Side-chain changes in a minibinder against the YadA-like membrane anchor

The target was a trimeric autotransporter adhesin YadA-like C-terminal membrane anchor domain-containing protein from Enterobacteriaceae.

Target sequence: MNNNSNQQFKSLHDEVDNNRKQANAGISGAMAMAGLPQVQTNQHVMFSAGGATYNGESALAVGASVNFNANVIAKVSFSDDTANNMGASVGIGMGF

Starting binder: SFNTEAAIEGLVIIIVLSRENGSSEELMRDAVRAVVEPYTTIRGFSEELGERIFNLLFEEFMRAFREGKSPEEAARILREAHEEALN

Folding the sequences together gives this model.
Amino acid sequence: MNNNSNQQFKSLHDEVDNNRKQANAGISGAMAMAGLPQVQTNQHVMFSAGGATYNGESALAVGASVNFNANVIAKVSFSDDTANNMGASVGIGMGF
Amino acid sequence: SFNTEAAIEGLVIIIVLSRENGSSEELMRDAVRAVVEPYTTIRGFSEELGERIFNLLFEEFMRAFREGKSPEEAARILREAHEEALN
């Protein structure tokens, strides 16, 4: 009579394990994007790539950054992780 | 997809910054490729499809830039161009 309870417990346990894996993979993606180098003041555009690992999951990231002038930069990055999730980030920087 | 929308928002930002800074067409082309190349790379598109996406997006980018399209209308135009390139 506990067969349904045992299967529900296993299903929940598997769901929790998958959620943890998904979370760790997502963190690795964010870490990979955060580590990407960006264009320097003597450069027009930079294409960048990097990777990260976190708690058994990993991610690769690619991105680019553009100088519009000495004070204005934009960057875009994308990630793909070992749990097959994709991330993206867009940012603008303005110096003074 | 989410990555597609991020790429499109990146292009719209480039339109806005290019207008504010008087950017050359050459700089805008380099900036558009800088957004599109990583996007098509992470999506795993073939080099041929990636180049088709870039060409169509840059064409529509320049049209939206020259015609003074709002950020919202530029995003719509670029989203439609991306969909067209996939067909």

The structures and binding effects described here, however plausible, were computed rather than measured.

Variant 1. With L to A at position 17, N to I at 21, L to R at 27 and R to A at 43, the starting binder's predicted affinity fell sharply. Binder L17 had rested against target F68 and V72, while binder N21 had touched F68 and hydrogen-bonded to target N69. The variant could not be placed reliably. Losing that bond or bringing a charge near target V66 and F68 may have hurt, but no change was isolated.

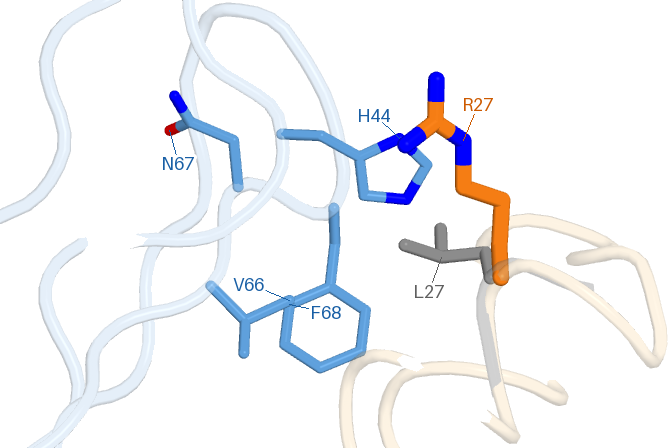
L to R at position 27, overlaid on the earlier pose near target V66, N67 and F68, with the old side chain gray, the new one orange and target residues blue. Each close-up shows one of several predicted models, with close polar atoms joined by dashes; the text counts only contacts that most of the models share.

Variant 2. The variant with N to L at position 3 and S to Y at 18 gained a great deal of predicted affinity. In the binder's first helix, L3 gave up the asparagine's hydrogen bond to the backbone of target G87 but stayed against target F78 and M86, plausibly better partners for a nonpolar side chain. Binder Y18 lay against target F68, which serine had only grazed, and hydrogen-bonded to target H44. Either change could have supplied the gain, and both were carried forward in the current lead.

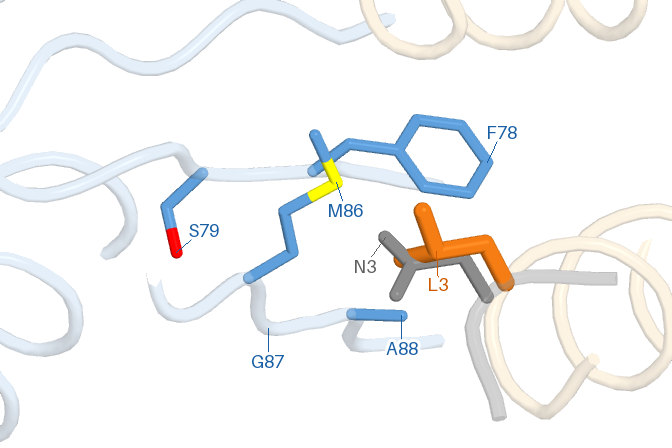
N to L at position 3, beside target F78, M86 and G87.

Variant 3. As for L to P at position 17, L to K at 27, E to R at 37 and Y to F at 39, the binder was predicted to end up binding far worse than the current lead. The old residues had met target F68 and V72, H44, F47 and F78, respectively. No dependable complex emerged. Proline inside the first helix was one suspect, since it breaks helical backbone hydrogen bonding.

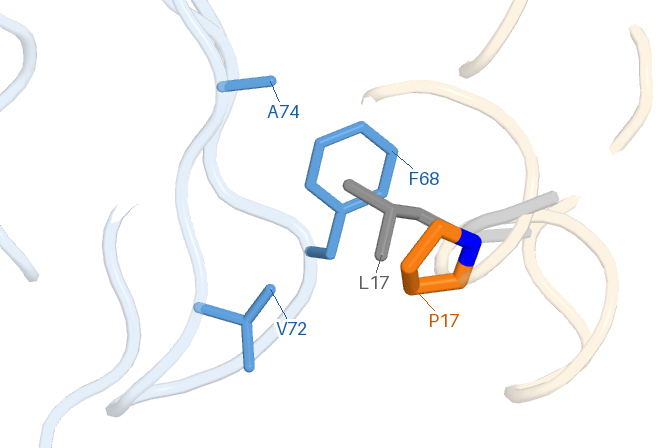
L to P at position 17, overlaid on the earlier pose near target F68, V72 and A74.

Variant 4. Changing F to Q at position 2 and I to K at 13 was predicted to make a much looser binder than the current lead. Binder F2 had covered target M86, G87 and A88, and binder I13 had met target I92. The new contacts were uncertain, but a charged lysine would probably suit that nonpolar strand surface poorly.

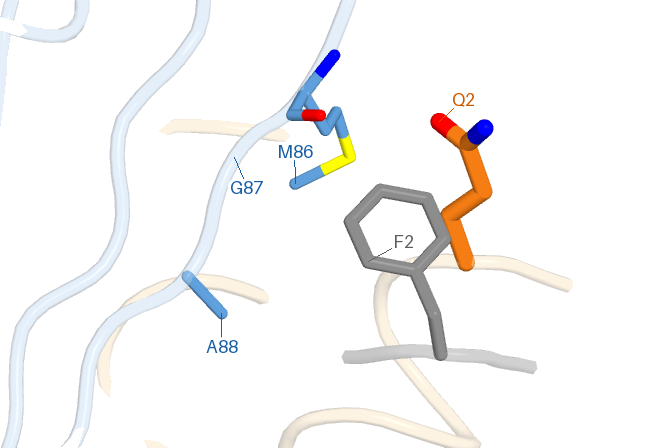
F to Q at position 2, with target M86, G87 and A88.

Variant 5. With A to F at position 31 and A to M at 34, computed affinity dropped steeply. These alanines in the binder's second helix had sat against target V66 and V45, respectively. No convincing pose was found for the variant. Where a methyl group already reaches the target, a larger side chain may push the helix away.

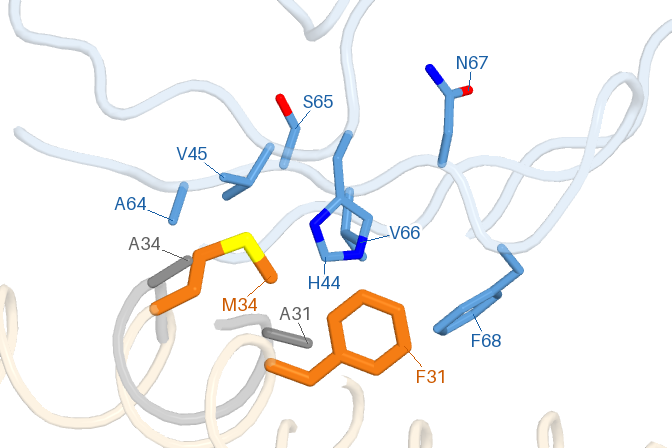
A to M at position 34 and A to F at 31, with target V45, A64 and V66.

Variant 6. The variant with L to S at position 27 and P to Y at 38 lost much of its predicted affinity. Binder L27 had touched target H44, and binder P38 had nestled among target F47, V62, G63 and F78. Glycine, lacking a side chain, can leave a shallow hollow in a sheet. Tyrosine may have overfilled it, though there was no trustworthy pose to confirm this.

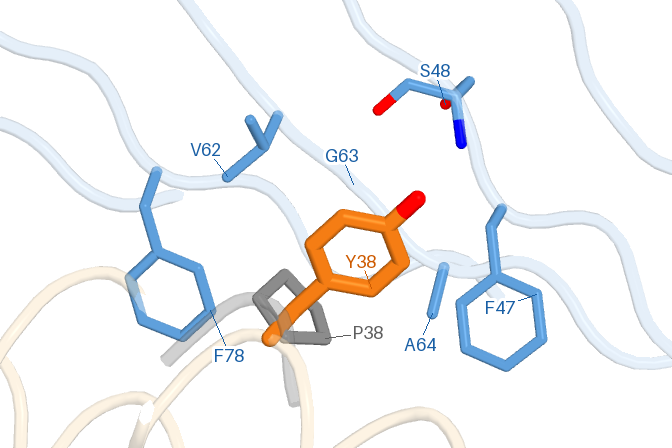
P to Y at position 38, with target F47, V62, G63 and F78.

Variant 7. As for I to T at position 13, N to S at 21, A to I at 31 and A to F at 34, modelled binding ended up far worse. The shortened residues had contacted target I92, F68 and N69, and the enlarged ones target V66 and V45. The binder's placement was unresolved. Crowding at 31 and 34 would fit variant 5 too, although lost contacts at 13 and 21 were also plausible.

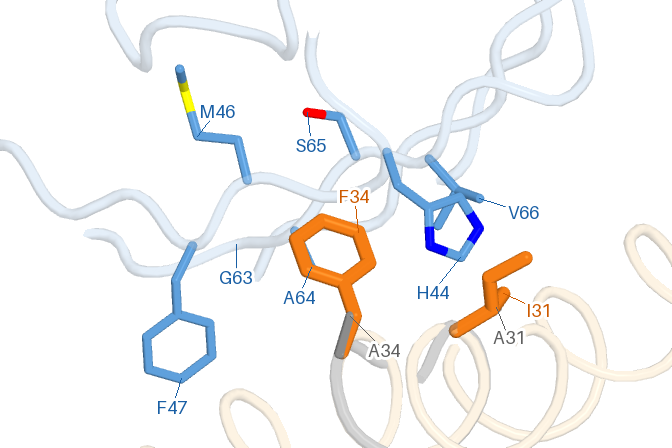
A to F at position 34 and A to I at 31, overlaid on the earlier pose near target F47, A64 and V66.

Variant 8. Changing Y to A at position 18 and I to F at 42 gave a binder expected to be much looser than the current lead. Binder A18 lost the hydrogen bond to target H44 and scarcely reached target F68. Binder F42 kept the isoleucine's contacts with target V62, F78 and S79 and added D80, while binder A34 left target V45. The missing tyrosine, an awkward fit of the new ring, or both may have been responsible.

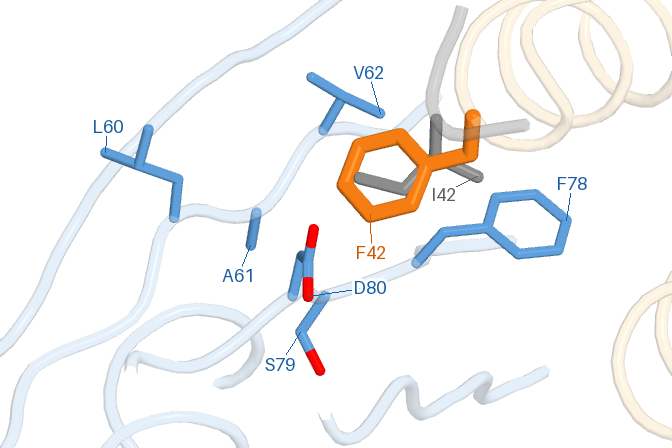
I to F at position 42, beside target V62, F78, S79 and D80.

Variant 9. With A to L at position 7, Y to S at 18, S to H at 23 and L to F at 27, predicted affinity rose. Binder S18 surrendered the bond to target H44, but loop position 23, previously without a steady partner, now touched target F68 and hydrogen-bonded to its backbone. Binder F27 spread beyond target H44 onto V66 and F68, while position 7 still only brushed target F78. The new grip around F68 probably made up for the tyrosine, and this variant became the current lead.

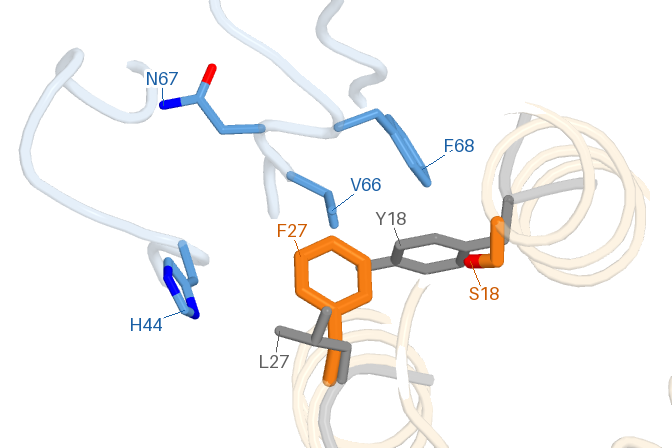
L to F at position 27 and Y to S at 18, with target H44, V66 and F68.

Variant 10. The variant with L to A at position 7 and P to A at 38 gained predicted affinity. Binder A38 met the same target residues as proline had, F47, V62, G63 and F78, and position 7 stayed marginal. Contacts with target V45, V72 and V76 disappeared elsewhere, so the contacts did not explain the gain. Alanine may have made a more regular helix while still fitting the hollow. Both changes passed into the current lead.

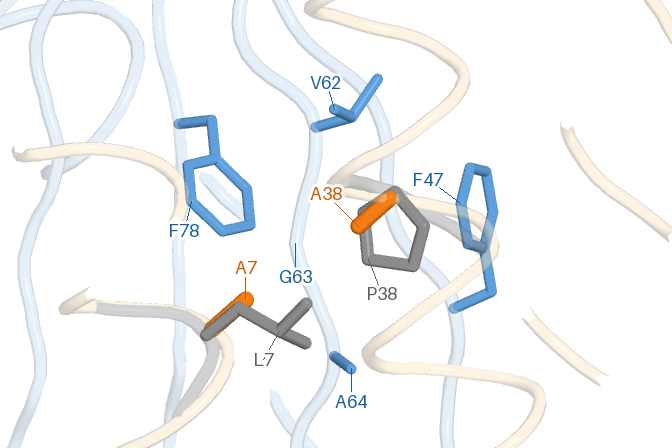
P to A at position 38 and L to A at 7, with target F47, V62, G63 and F78.

Variant 11. As for F to N at position 2 and M to V at 28, the binder was predicted to bind about as well as before. Binder N2 let go of target M86 and G87, but neighbouring L3 picked up G87, and position 28 had no lasting contact either way. The ring at position 2 therefore seemed dispensable. Neither change was kept.

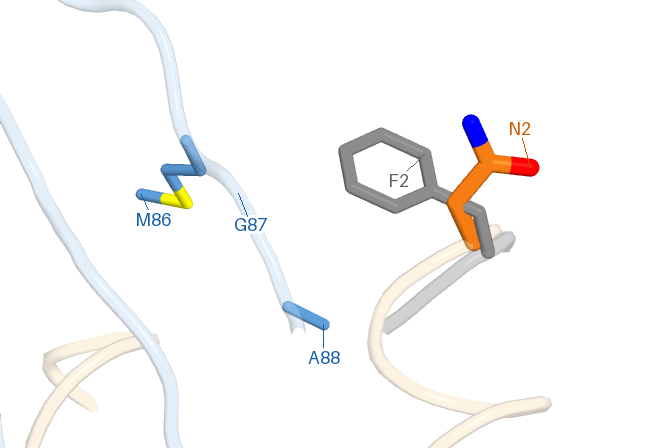
F to N at position 2, near target M86, G87 and A88.

Variant 12. Changing I to F at position 14 and L to E at 17 made a far looser binder than the current lead in the predictions. Both original residues had leaned on target F68, and the variant found no reliable pose. A negative charge beside that ring, extra bulk at 14, or both could have spoiled the fit.

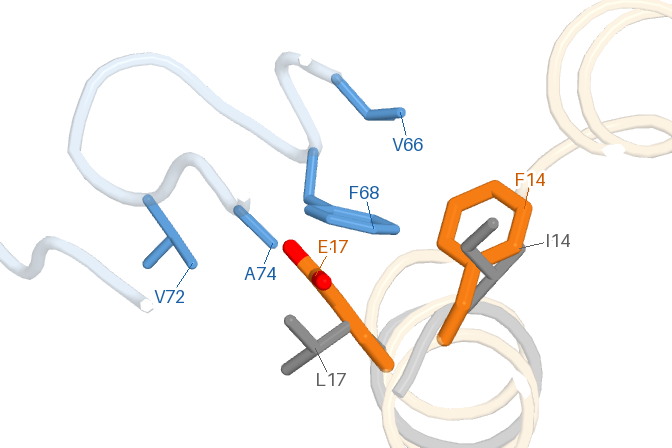
L to E at position 17 and I to F at 14, overlaid on the earlier pose near target V66, F68, V72 and A74.

Variant 13. With I to F at position 14 and Y to F at 39, modelled affinity fell a long way. Binder F14 reached target V66 and A74 as well as F68, and binder F39 stayed on target F78. However, binder F2 lost target M86 and binder L3 lost target F78. The larger residue may have shifted the first helix, trading distant contacts for local ones, though the missing hydroxyl at 39 could also have mattered.

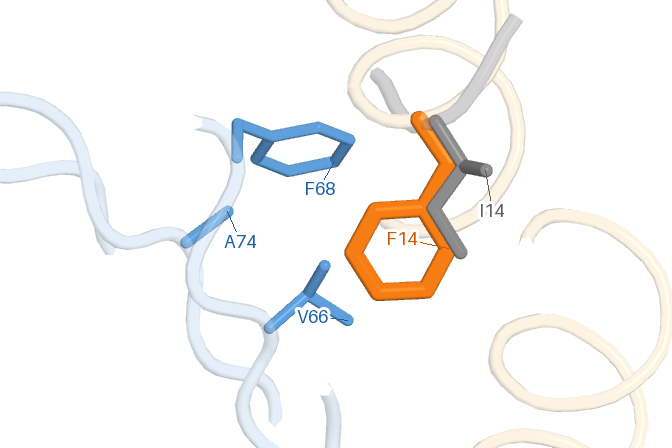
I to F at position 14, beside target V66, F68 and A74.

Variant 14. The variant with A to V at position 6, A to Q at 7, S to Y at 18 and D to I at 30 suffered a large loss of predicted affinity. The old residues had only skimmed the target, the alanines near its F78, and the new arrangement was uncertain. Tyrosine at 18 had belonged to an earlier lead, so crowding at 6 and 7 seemed a likelier cause, although tyrosine now had different neighbours.

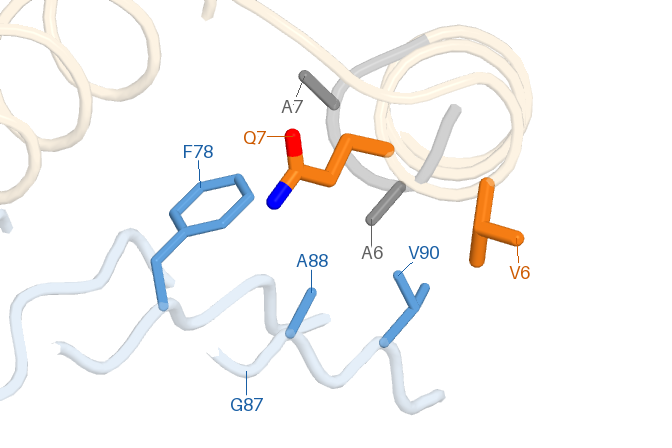
A to V at position 6 and A to Q at 7, overlaid on the earlier pose near target F78, A88 and V90.

Variant 15. As for A to M at position 7 and A to F at 38, computed binding ended up much worse. Binder A7 had lain at the edge of target F78, with binder A38 seated over target G63. No credible complex was obtained. Together with variant 6, this suggested too little room for a ring at 38, though neither variant tested that alone.

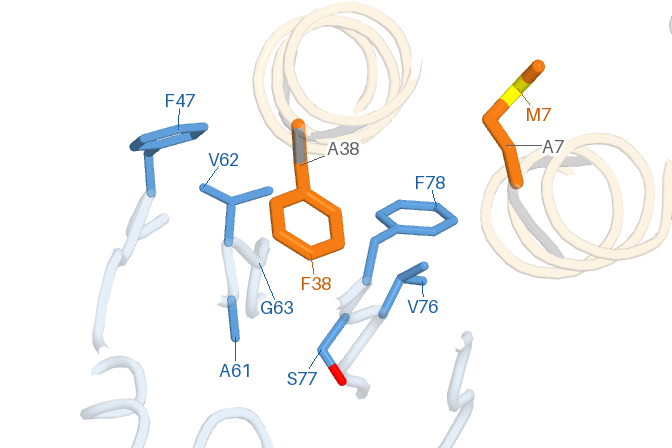
A to F at position 38 and A to M at 7, overlaid on the earlier pose near target F47, V62, G63 and F78.

Variant 16. Changing A to Y at position 34 and Y to I at 39 was expected to make the binder far looser than the current lead. Binder Y34 made fuller contact with target V45, but binder I39 lost the tyrosine's hold on target F78, and binder N21 slipped off target F68. Removing an aromatic partner for F78 or wedging the helix outward at 34 could each explain the loss.

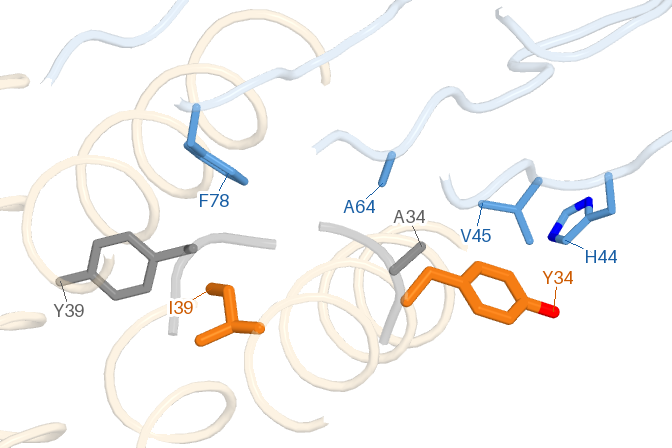
A to Y at position 34 and Y to I at 39, with target V45, A64 and F78.

Variant 17. With F to N at position 2 and L to G at 17, predicted affinity stayed about where it was. Binder N2 and G17 hardly reached the target, and binder I14 lost target F68. In apparent compensation, binder I13 moved onto F68 and binder L3 onto target G87. The current lead was retained.

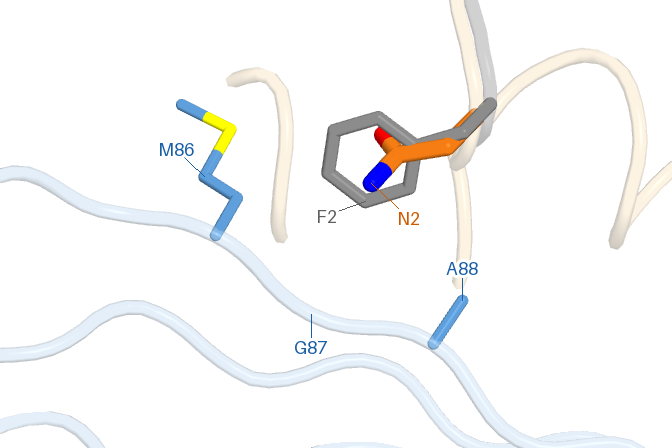
F to N at position 2, with target M86, G87 and A88.

Variant 18. The variant with L to K at position 3 and I to F at 13 lost predicted affinity. Binder K3 still lay against target F78 and M86, but brought a charge to that oily patch. Position 13 switched from target I92 to V90, binder L17 regained target V72, and binder N21 lost its packing against target F68. Either the charge or the rearrangement may have been costly.

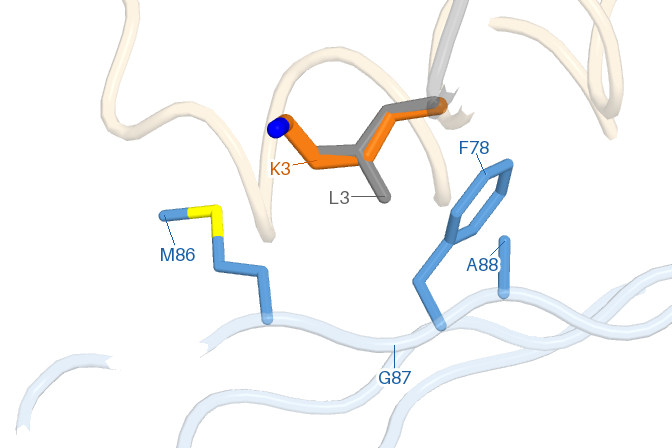
L to K at position 3, beside target F78 and M86.

Variant 19. As for L to G at position 17 and R to K at 63, modelled binding ended up about as good as before. Binder position 63, in the third helix, had no steady target contact. As in variant 17, binder I13 took over at target F68 when positions 14 and 17 withdrew. Losing the leucine alone thus seemed unlikely to explain variants 1, 3 and 12. Neither change was adopted.

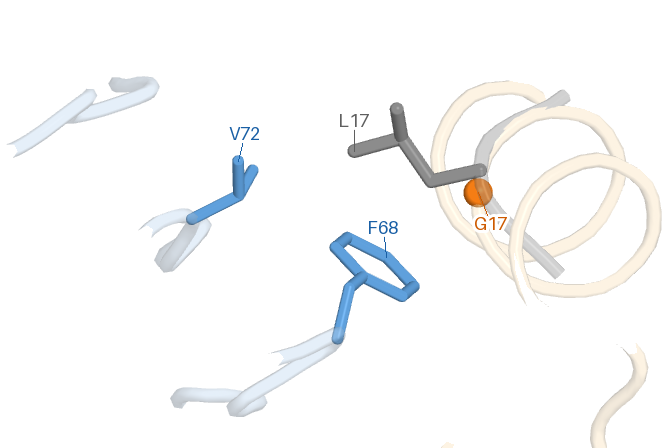
L to G at position 17, near target F68 and V72.

The best design overall was variant 10, with a confidently modelled interface and far better predicted binding than the start. It carried N to L at position 3, S to H at 23, L to F at 27 and P to A at 38.

Final binder: SFLTEAAIEGLVIIIVLSRENGHSEEFMRDAVRAVVEAYTTIRGFSEELGERIFNLLFEEFMRAFREGKSPEEAARILREAHEEALN

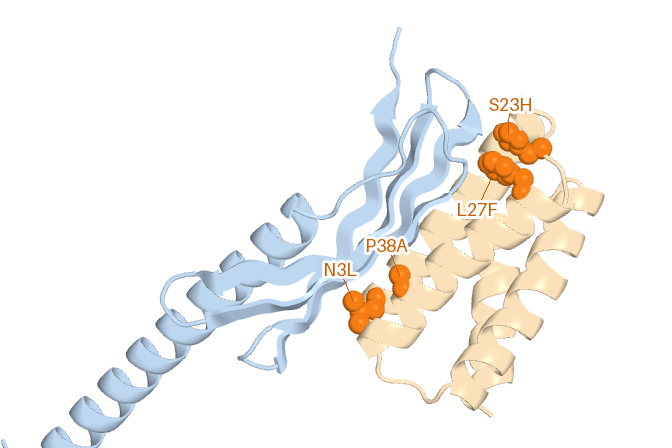
The whole final complex, with the target pale blue, the binder pale orange and side chains that differ from the start as orange spheres.

The predictions favored two largely nonpolar helix faces laid across the target's strands, centred on its F68 and F78. Around target F68, they favored binder I14, an aromatic residue at 27, and hydrogen bonds from N21 and H23. Around target F78, they favored leucine at binder position 3, tyrosine at 39 and isoleucine at 42, with a small alanine at 38 over target G63. Binder I13 supplied an aliphatic partner for target I92, whereas the large side chains at binder positions 2 and 17 appeared dispensable.

Because changes always came in groups, what to avoid remained an inference. The predictions disfavored variants with added bulk at binder positions 14, 31 or 34, aromatic rings at 38, proline within the first helix, or charges facing the target at 3, 13, 17 or 27.